# Shaping a minibinder to a scytalone dehydratase-related protein

A tryptophan sits in a loop of the target, at the end of a short run of nonpolar residues. The target is a protein related to scytalone dehydratase, from the Fusarium fujikuroi species complex, and the binder is an 80-residue miniprotein. All structures and binding outcomes here are computed, and none is measured.

Target sequence: MTFEIYIPDNLTFQDYIAVVQTARVWADGYDKKSEERILAALAPEVSVDYTLIVPAWGIKQYKAAEFAALWLSQEHLGLKPLLTQHLLAQPYFKKVTADEIVVEWQQLASHGRLQDDGESARDASAARINETSDGRSHMEHQFVRVGGLWKIARITPSLLYQTGDFMRIRRPAGDQ

Starting binder: GKVNLKLPGQKNVSPATKEQMSDFATEAYKKDATPQEKVLYLMENARDYLTKNVDLTKEETESVVEEAEDSFVKQAFLQF

Structure prediction before any mutation:
Amino acid sequence: MTFEIYIPDNLTFQDYIAVVQTARVWADGYDKKSEERILAALAPEVSVDYTLIVPAWGIKQYKAAEFAALWLSQEHLGLKPLLTQHLLAQPYFKKVTADEIVVEWQQLASHGRLQDDGESARDASAARINETSDGRSHMEHQFVRVGGLWKIARITPSLLYQTGDFMRIRRPAGDQ
Amino acid sequence: GKVNLKLPGQKNVSPATKEQMSDFATEAYKKDATPQEKVLYLMENARDYLTKNVDLTKEETESVVEEAEDSFVKQAFLQF
């Protein structure tokens, strides 16, 4: 039994760069708390395929603005004492056509909680972190053409494991 | 850590009831179980509590259960 490595013969360097840059802008949107970056990376409607996490949920559809507002809210990544870095590793291309590209990423979603919640550091270089929680996943993106640009239209997370007490680091600002 | 569920569509549900839903979610999160098993634990306990203790229609009960499930999954398992 032999695994066949997919080597697309129709992927241009320009499309490769566009896809990689778009995925990075998506991750930066989370980490820089930037609605503009998230919206720039997403198609107008985006789906999330929950099948690998909660099978009964299947695929759910969101408007891009709803997605961005949800994940940048204070209940999620907009929580002020919560610092994050979403690292996307080297892409593995699963499908390349004129109108669809599918890429799987190894993702490390690193989360840290600011130690001094009462007065947030005004300078990021002074941030103090002693609570962390990291999620490791495979993150799949389906890209489609929107006005000639590659945009993310489907996101499929697959959890490997997480470390730390993620729910504790998400406690409200000011809670000890 | 405590799971704090967001139940924005539940204007007819008391803060005490919302806190109980969050307590079920906290218990579910701590179980040594798969994500789907944790979700089922939350849904079953929430439904049972609402049926026995809160004056809701069947449709209202299921709406609370569905919002709790949605909030829990997004908070506990989706680390975007």

That tryptophan is target W57, and in the starting model the binder's third helix lies against it. The second helix meets target I53, V54 and P55, the first reaches target M167, and the C-terminal tail extends toward target W71, M139 and P157. Substitutions always refer to the binder, and each design is compared with the baseline, the best design so far.

## The helices at the W57 loop and M167

In silico, the affinity of the D70G and A76P design falls far below the baseline, and no reliable pose emerges. Binder D70 rests on target W57, while binder A76 only grazes target Q162, M167 and R170. Glycine and proline both tend to destabilize helices, so the third helix may suffer.

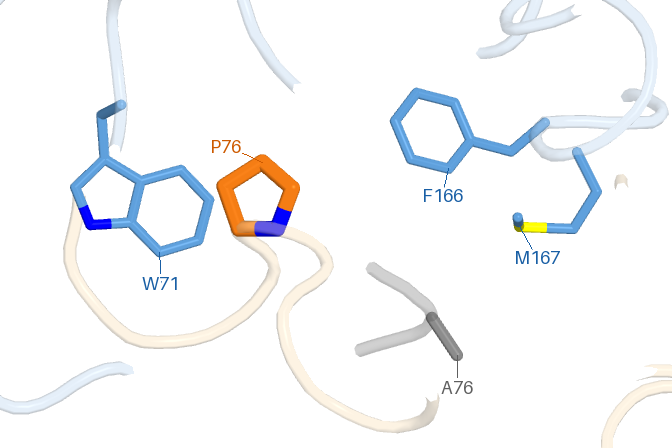
A76P laid onto the baseline pose near target W71, F166 and M167, with the old side chain gray, the new one orange and target residues blue. Each close-up shows one of several predicted models, with close polar atoms joined by dashes; only those that persist from model to model count as bonds in the text.

For Y29G with E69R, the predicted outcome is a large loss of affinity, again without a credible pose. Glycine removes the first-helix ring that lies on target M167, and arginine reverses a charge beside target W57. Either could be responsible.

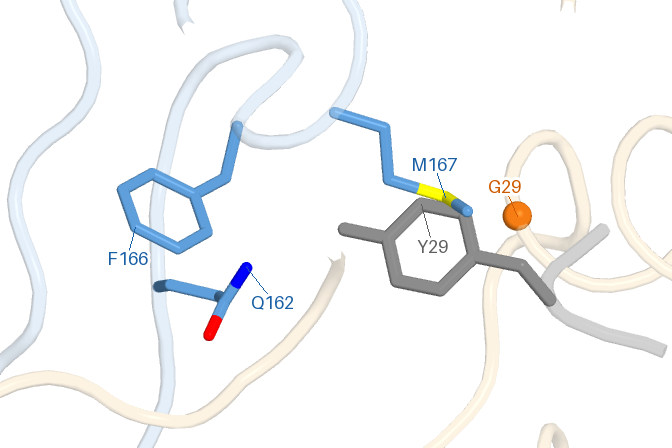
Y29G with target Q162, F166 and M167.

The predicted effect of Q36H with A76V is beneficial. In the second helix, H36 keeps the contact with target P55 and adds a backbone-to-backbone hydrogen bond with target I53. In the third, V76 packs against target M167, which alanine hardly reached, and binder Y29 now also contacts target D165. Fuller nonpolar cover of the methionine may help, though the two substitutions cannot be separated. Both enter the baseline.

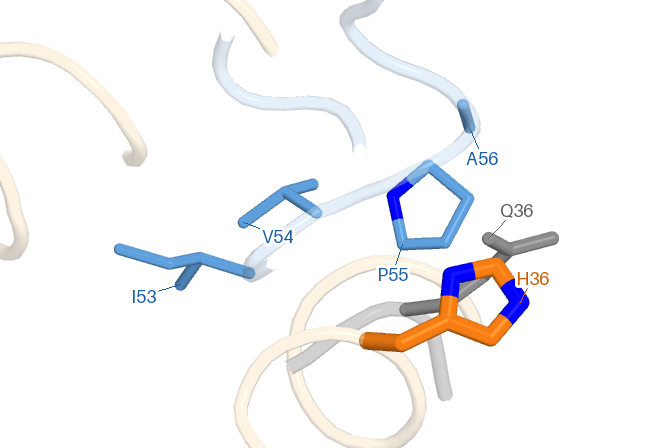
Q36H with target I53, V54, P55 and A56.

With E69Q and V73I, predicted binding comes out weaker than the baseline. Both third-helix positions still touch target W57, but I73 meets target V54 where valine met target Y50. This small shift does not clearly explain the loss.

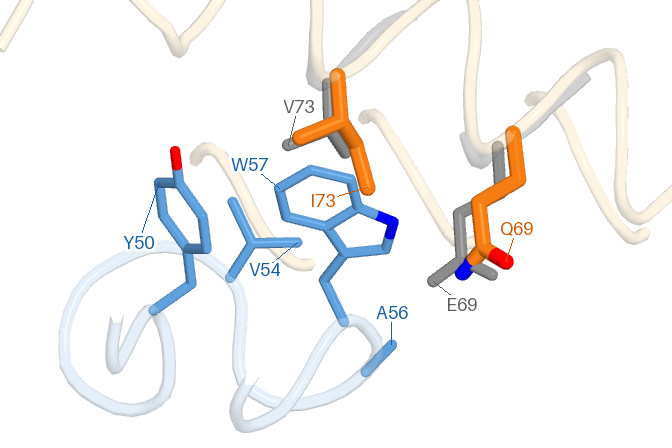
V73I and E69Q with target Y50, V54, A56 and W57.

It would seem that Y29F with E69Q leaves predicted affinity lower. Binder Y29 hydrogen-bonds to target D165 and to the backbone of target F166 and M167; phenylalanine, lacking the hydroxyl, keeps only the packing on M167. Q69 gains a bond to the target A56 backbone. The missing hydroxyl is a plausible cause, although E69Q appears in the previous weaker design too.

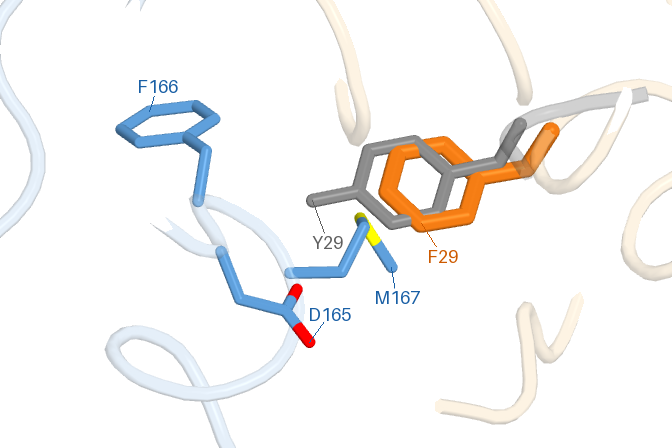
Y29F with target D165, F166 and M167.

## The third helix and the tail

The computed affinity of the V73E and K74Y design drops sharply, and its pose is uncertain. Glutamate puts a charge where valine lies between target Y50 and W57, which is probably costly. Tyrosine also replaces a flexible lysine against target W57 and L70 with a rigid ring.

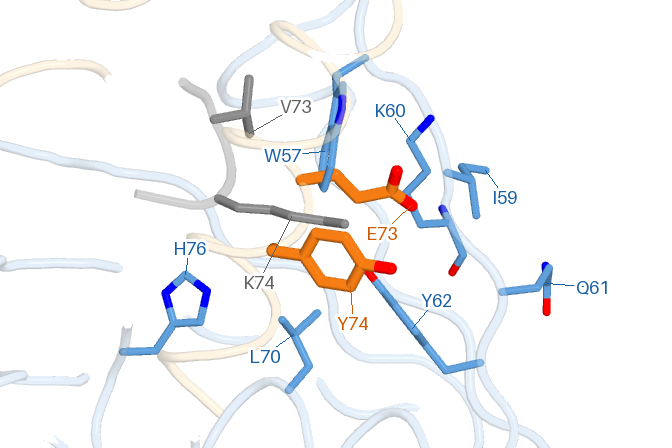
K74Y and V73E laid onto the baseline pose near target W57, Y62, L70 and H76.

For V73T with Q79D, the prediction is a large loss of affinity, with no dependable pose. Threonine keeps valine's shape but brings a hydroxyl to the same aromatic patch. In the tail, aspartate is shorter than the glutamine that lies against target H111 and F166, and is charged. Both changes may suit these rings poorly.

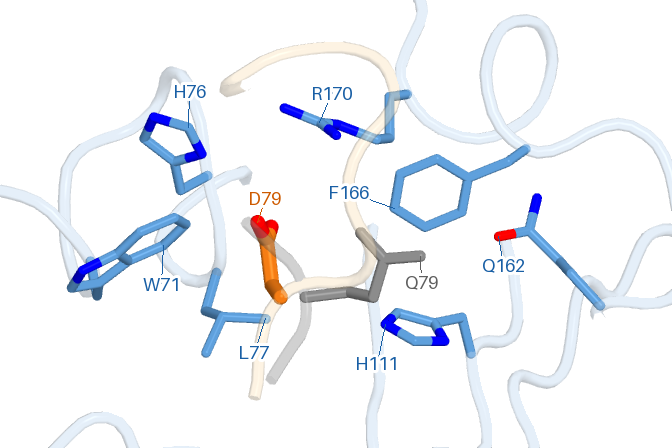
Q79D with target H111, Q162 and F166.

The expected effect of D70M with F80L is strongly detrimental, and the binder finds no convincing placement. Binder D70 makes only glancing contact with target W57, whereas the terminal F80 nestles among target I53, S137, M139, P157 and L159. Leucine may be too small to fill that pocket.

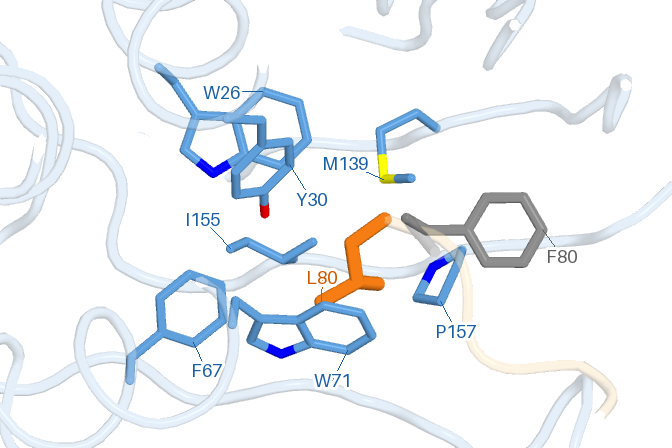
F80L with target W26, Y30, W71, M139 and P157.

With Q75D and F80L, modelled binding comes out far weaker, again without a trustworthy pose. Aspartate puts a charge where binder Q75 packs on target M167. Two large losses now share F80L, which casts suspicion on removing the ring, though neither design isolates it.

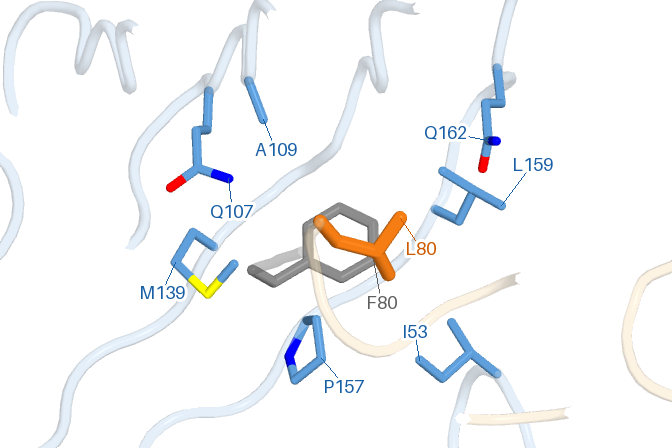
F80L with target I53, A109, M139, P157 and L159.

Y29M with Q75I appears to lower predicted affinity. Both new side chains touch target M167, but the tyrosine's hydrogen bonds vanish, as does the backbone bond from position 75 to target R170. Binder V76 also leaves M167. As with Y29F, nonpolar contact alone seems insufficient here.

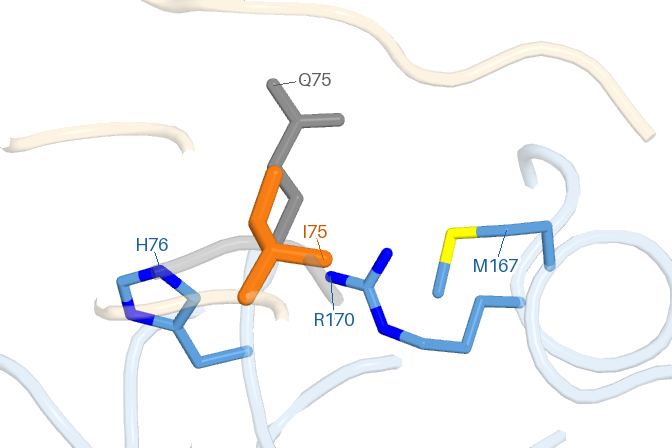
Q75I with target H76, M167 and R170.

In silico, the N4T and F80Y design improves on the baseline's affinity. Position 4, in the N-terminal loop, has no lasting target contact before or after. Y80 keeps target I53, S137, P157 and L159, trades target M139 for A109 and G135, and shifts its backbone hydrogen bond from target W71 to Y30. Binder L78 also gains target Y50 and W57. A reseated tail is the likelier explanation, though unproven, and both substitutions are carried forward.

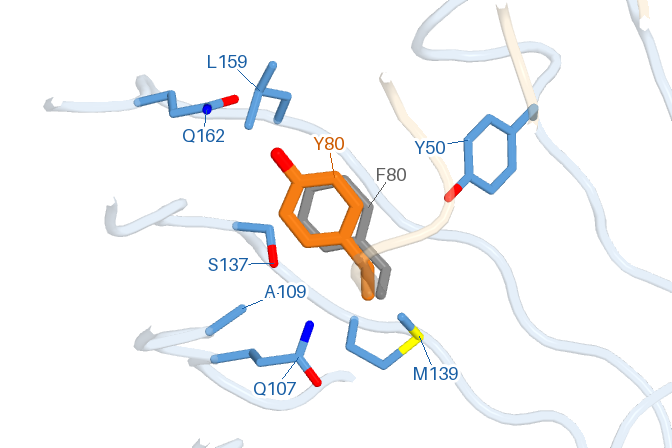
F80Y with target Y50, A109, S137, M139 and L159.

For K74H with L78P, a large loss of affinity is predicted. H74 touches target W57, L70, W71 and H76 but loses the backbone bond to H76. In the tail, P78 abandons leucine's contacts with target Y50, W57, L70 and W71 and meets target F166 instead. Proline's constrained backbone may redirect the tail.

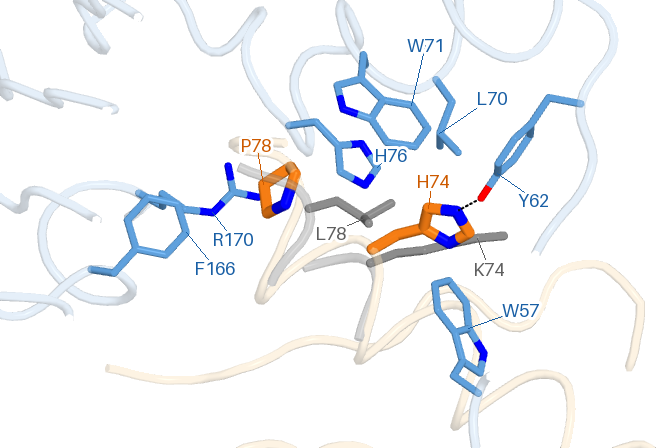
L78P and K74H with target W57, L70, W71, H76 and F166.

The computed effect of V3I with K74F is detrimental. Near the N-terminus, I3 packs on target M167 as valine does, but binder G1 loses its bond to target D165. F74 gains packing on target W71 and H76 while giving up target W57 and the backbone bond to H76. The lost hydrogen bonds may outweigh the added packing.

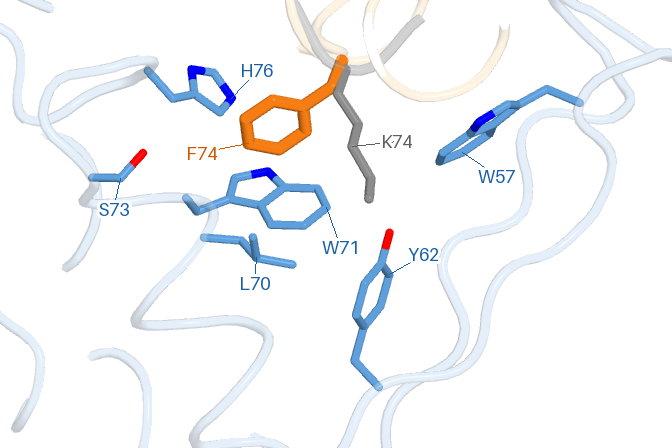
K74F with target W57, L70, W71 and H76.

## The target loop and the patch around F166

With P35Y and H36M, predicted binding comes out much weaker, and no pose is well supported. In the second helix, compact P35 sits on target I53, and H36 lies against target P55 and A56. A bulky tyrosine and the loss of the histidine ring could each disturb this fit.

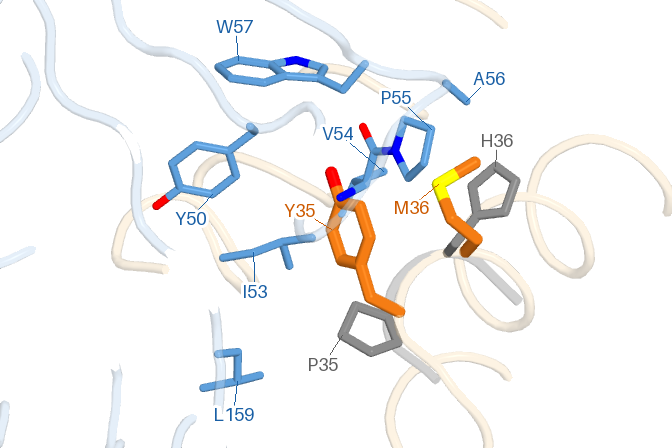
P35Y and H36M laid onto the baseline pose near target I53, V54, P55 and A56.

It would seem that V76I with Q79S reduces modelled affinity. I76 still packs on target M167. S79 keeps target H111 and F166 but exchanges a hydrogen bond with target Q162 for one with H111. Binder L78 loses target Y50 and W57, so the shorter side chain at 79 may let the tail shift.

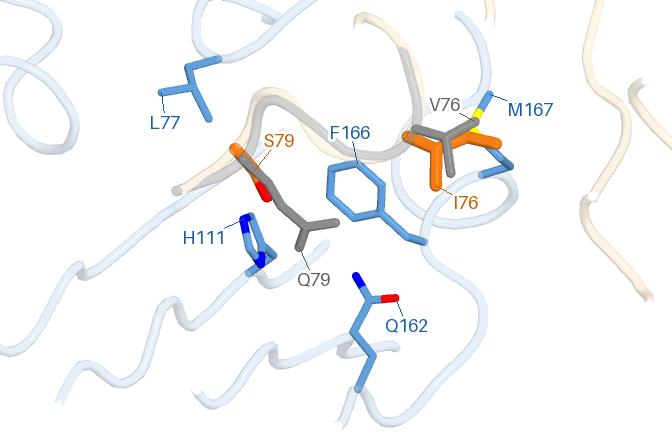
Q79S and V76I with target H111, Q162, F166 and M167.

The simulated affinity of the P35A and H36Y design declines steeply. A35 scarcely reaches target I53, and Y36 keeps target P55 but loses A56. With proline and histidine replaced, the second helix appears to hold this loop less closely.

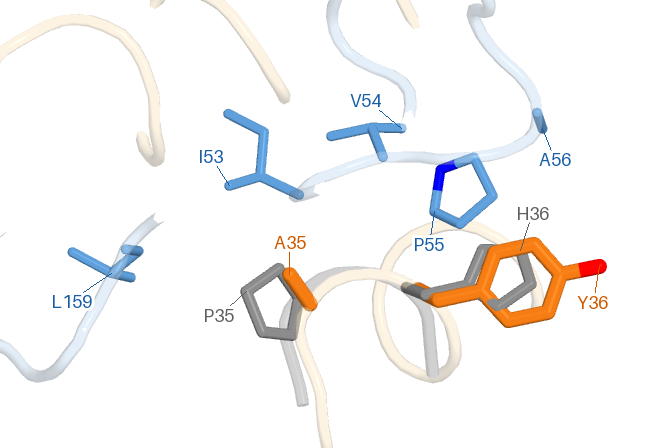
H36Y and P35A with target I53, V54, P55 and A56.

For E69K with Q79K, the predicted outcome is a gain of affinity. K69 packs on target A56 as well as W57, and its hydrogen bond moves from the backbone of W57 to that of A56, which binder H36 now also bonds. K79 preserves glutamine's contacts with target H86, H111, Q162 and F166. Lysine offers a long nonpolar stem and a hydrogen-bond donor, which may suit both sites. The pair joins the baseline.

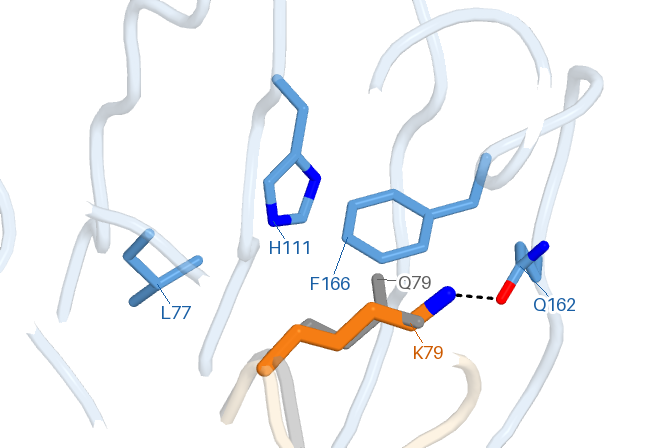
Q79K with target L77, H111, Q162 and F166.

No change in affinity is expected from K74Q with L78A. Q74 keeps target L70 and the backbone bond to target H76, while adding packing on target W71 and H76 and another bond to H76. A78 loses target Y50 and W57 but forms backbone bonds to W71 and H76. Gains and losses may cancel, and the baseline stands.

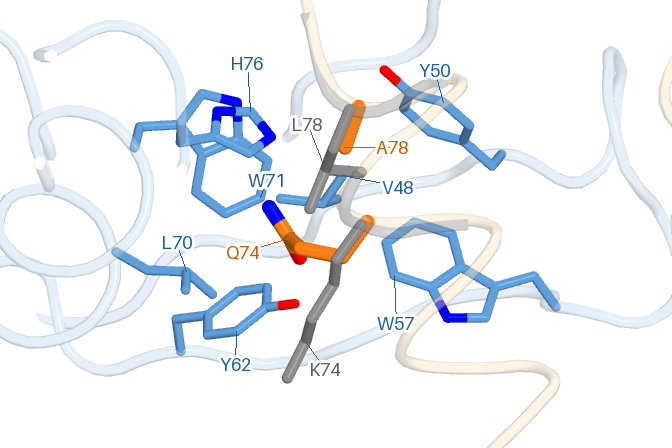
L78A and K74Q with target Y50, W57, L70, W71 and H76.

## What the target asks of a binder

The best design carries N4T, Q36H, E69K, A76V, Q79K and F80Y. It has a confidently modelled interface and is predicted to bind far better than the starting binder.

Best design: GKVTLKLPGQKNVSPATKEQMSDFATEAYKKDATPHEKVLYLMENARDYLTKNVDLTKEETESVVEEAKDSFVKQVFLKY

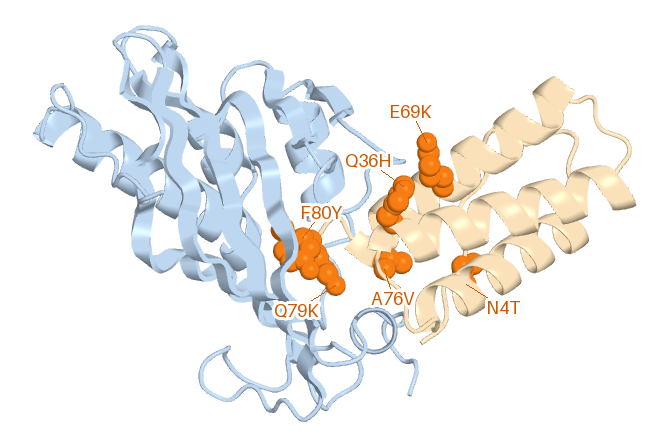
The final complex, with the target pale blue, the binder pale orange and side chains that differ from the start as orange spheres.

Because substitutions come in pairs, the preferences at single positions are inferences. The predictions favor an aromatic residue at binder position 80, with tyrosine in the best design, to fill the pocket around target S137, P157 and L159. Beside it, position 79 suits a long, polar-tipped side chain that lies on target H111 and F166 and reaches Q162. Around target M167, they favor valine at binder 76 and tyrosine at 29, whose hydroxyl can bond to the neighboring aspartate and backbone.

Along the target loop from I53 to W57, the favored binder residues are proline at 35, histidine at 36, lysine at 69 and valine at 73. Binder position 74 suits a flexible lysine or glutamine that preserves the backbone bond to target H76, and 78 accepts leucine, or alanine when paired with Q74.

The predictions argue against new glycines or prolines in the helices, proline at 78, polar residues at 73, rings at 74, aspartate at 75 or 79, leucine at 80, and any replacement at 29 that gives up the tyrosine's hydrogen bonds.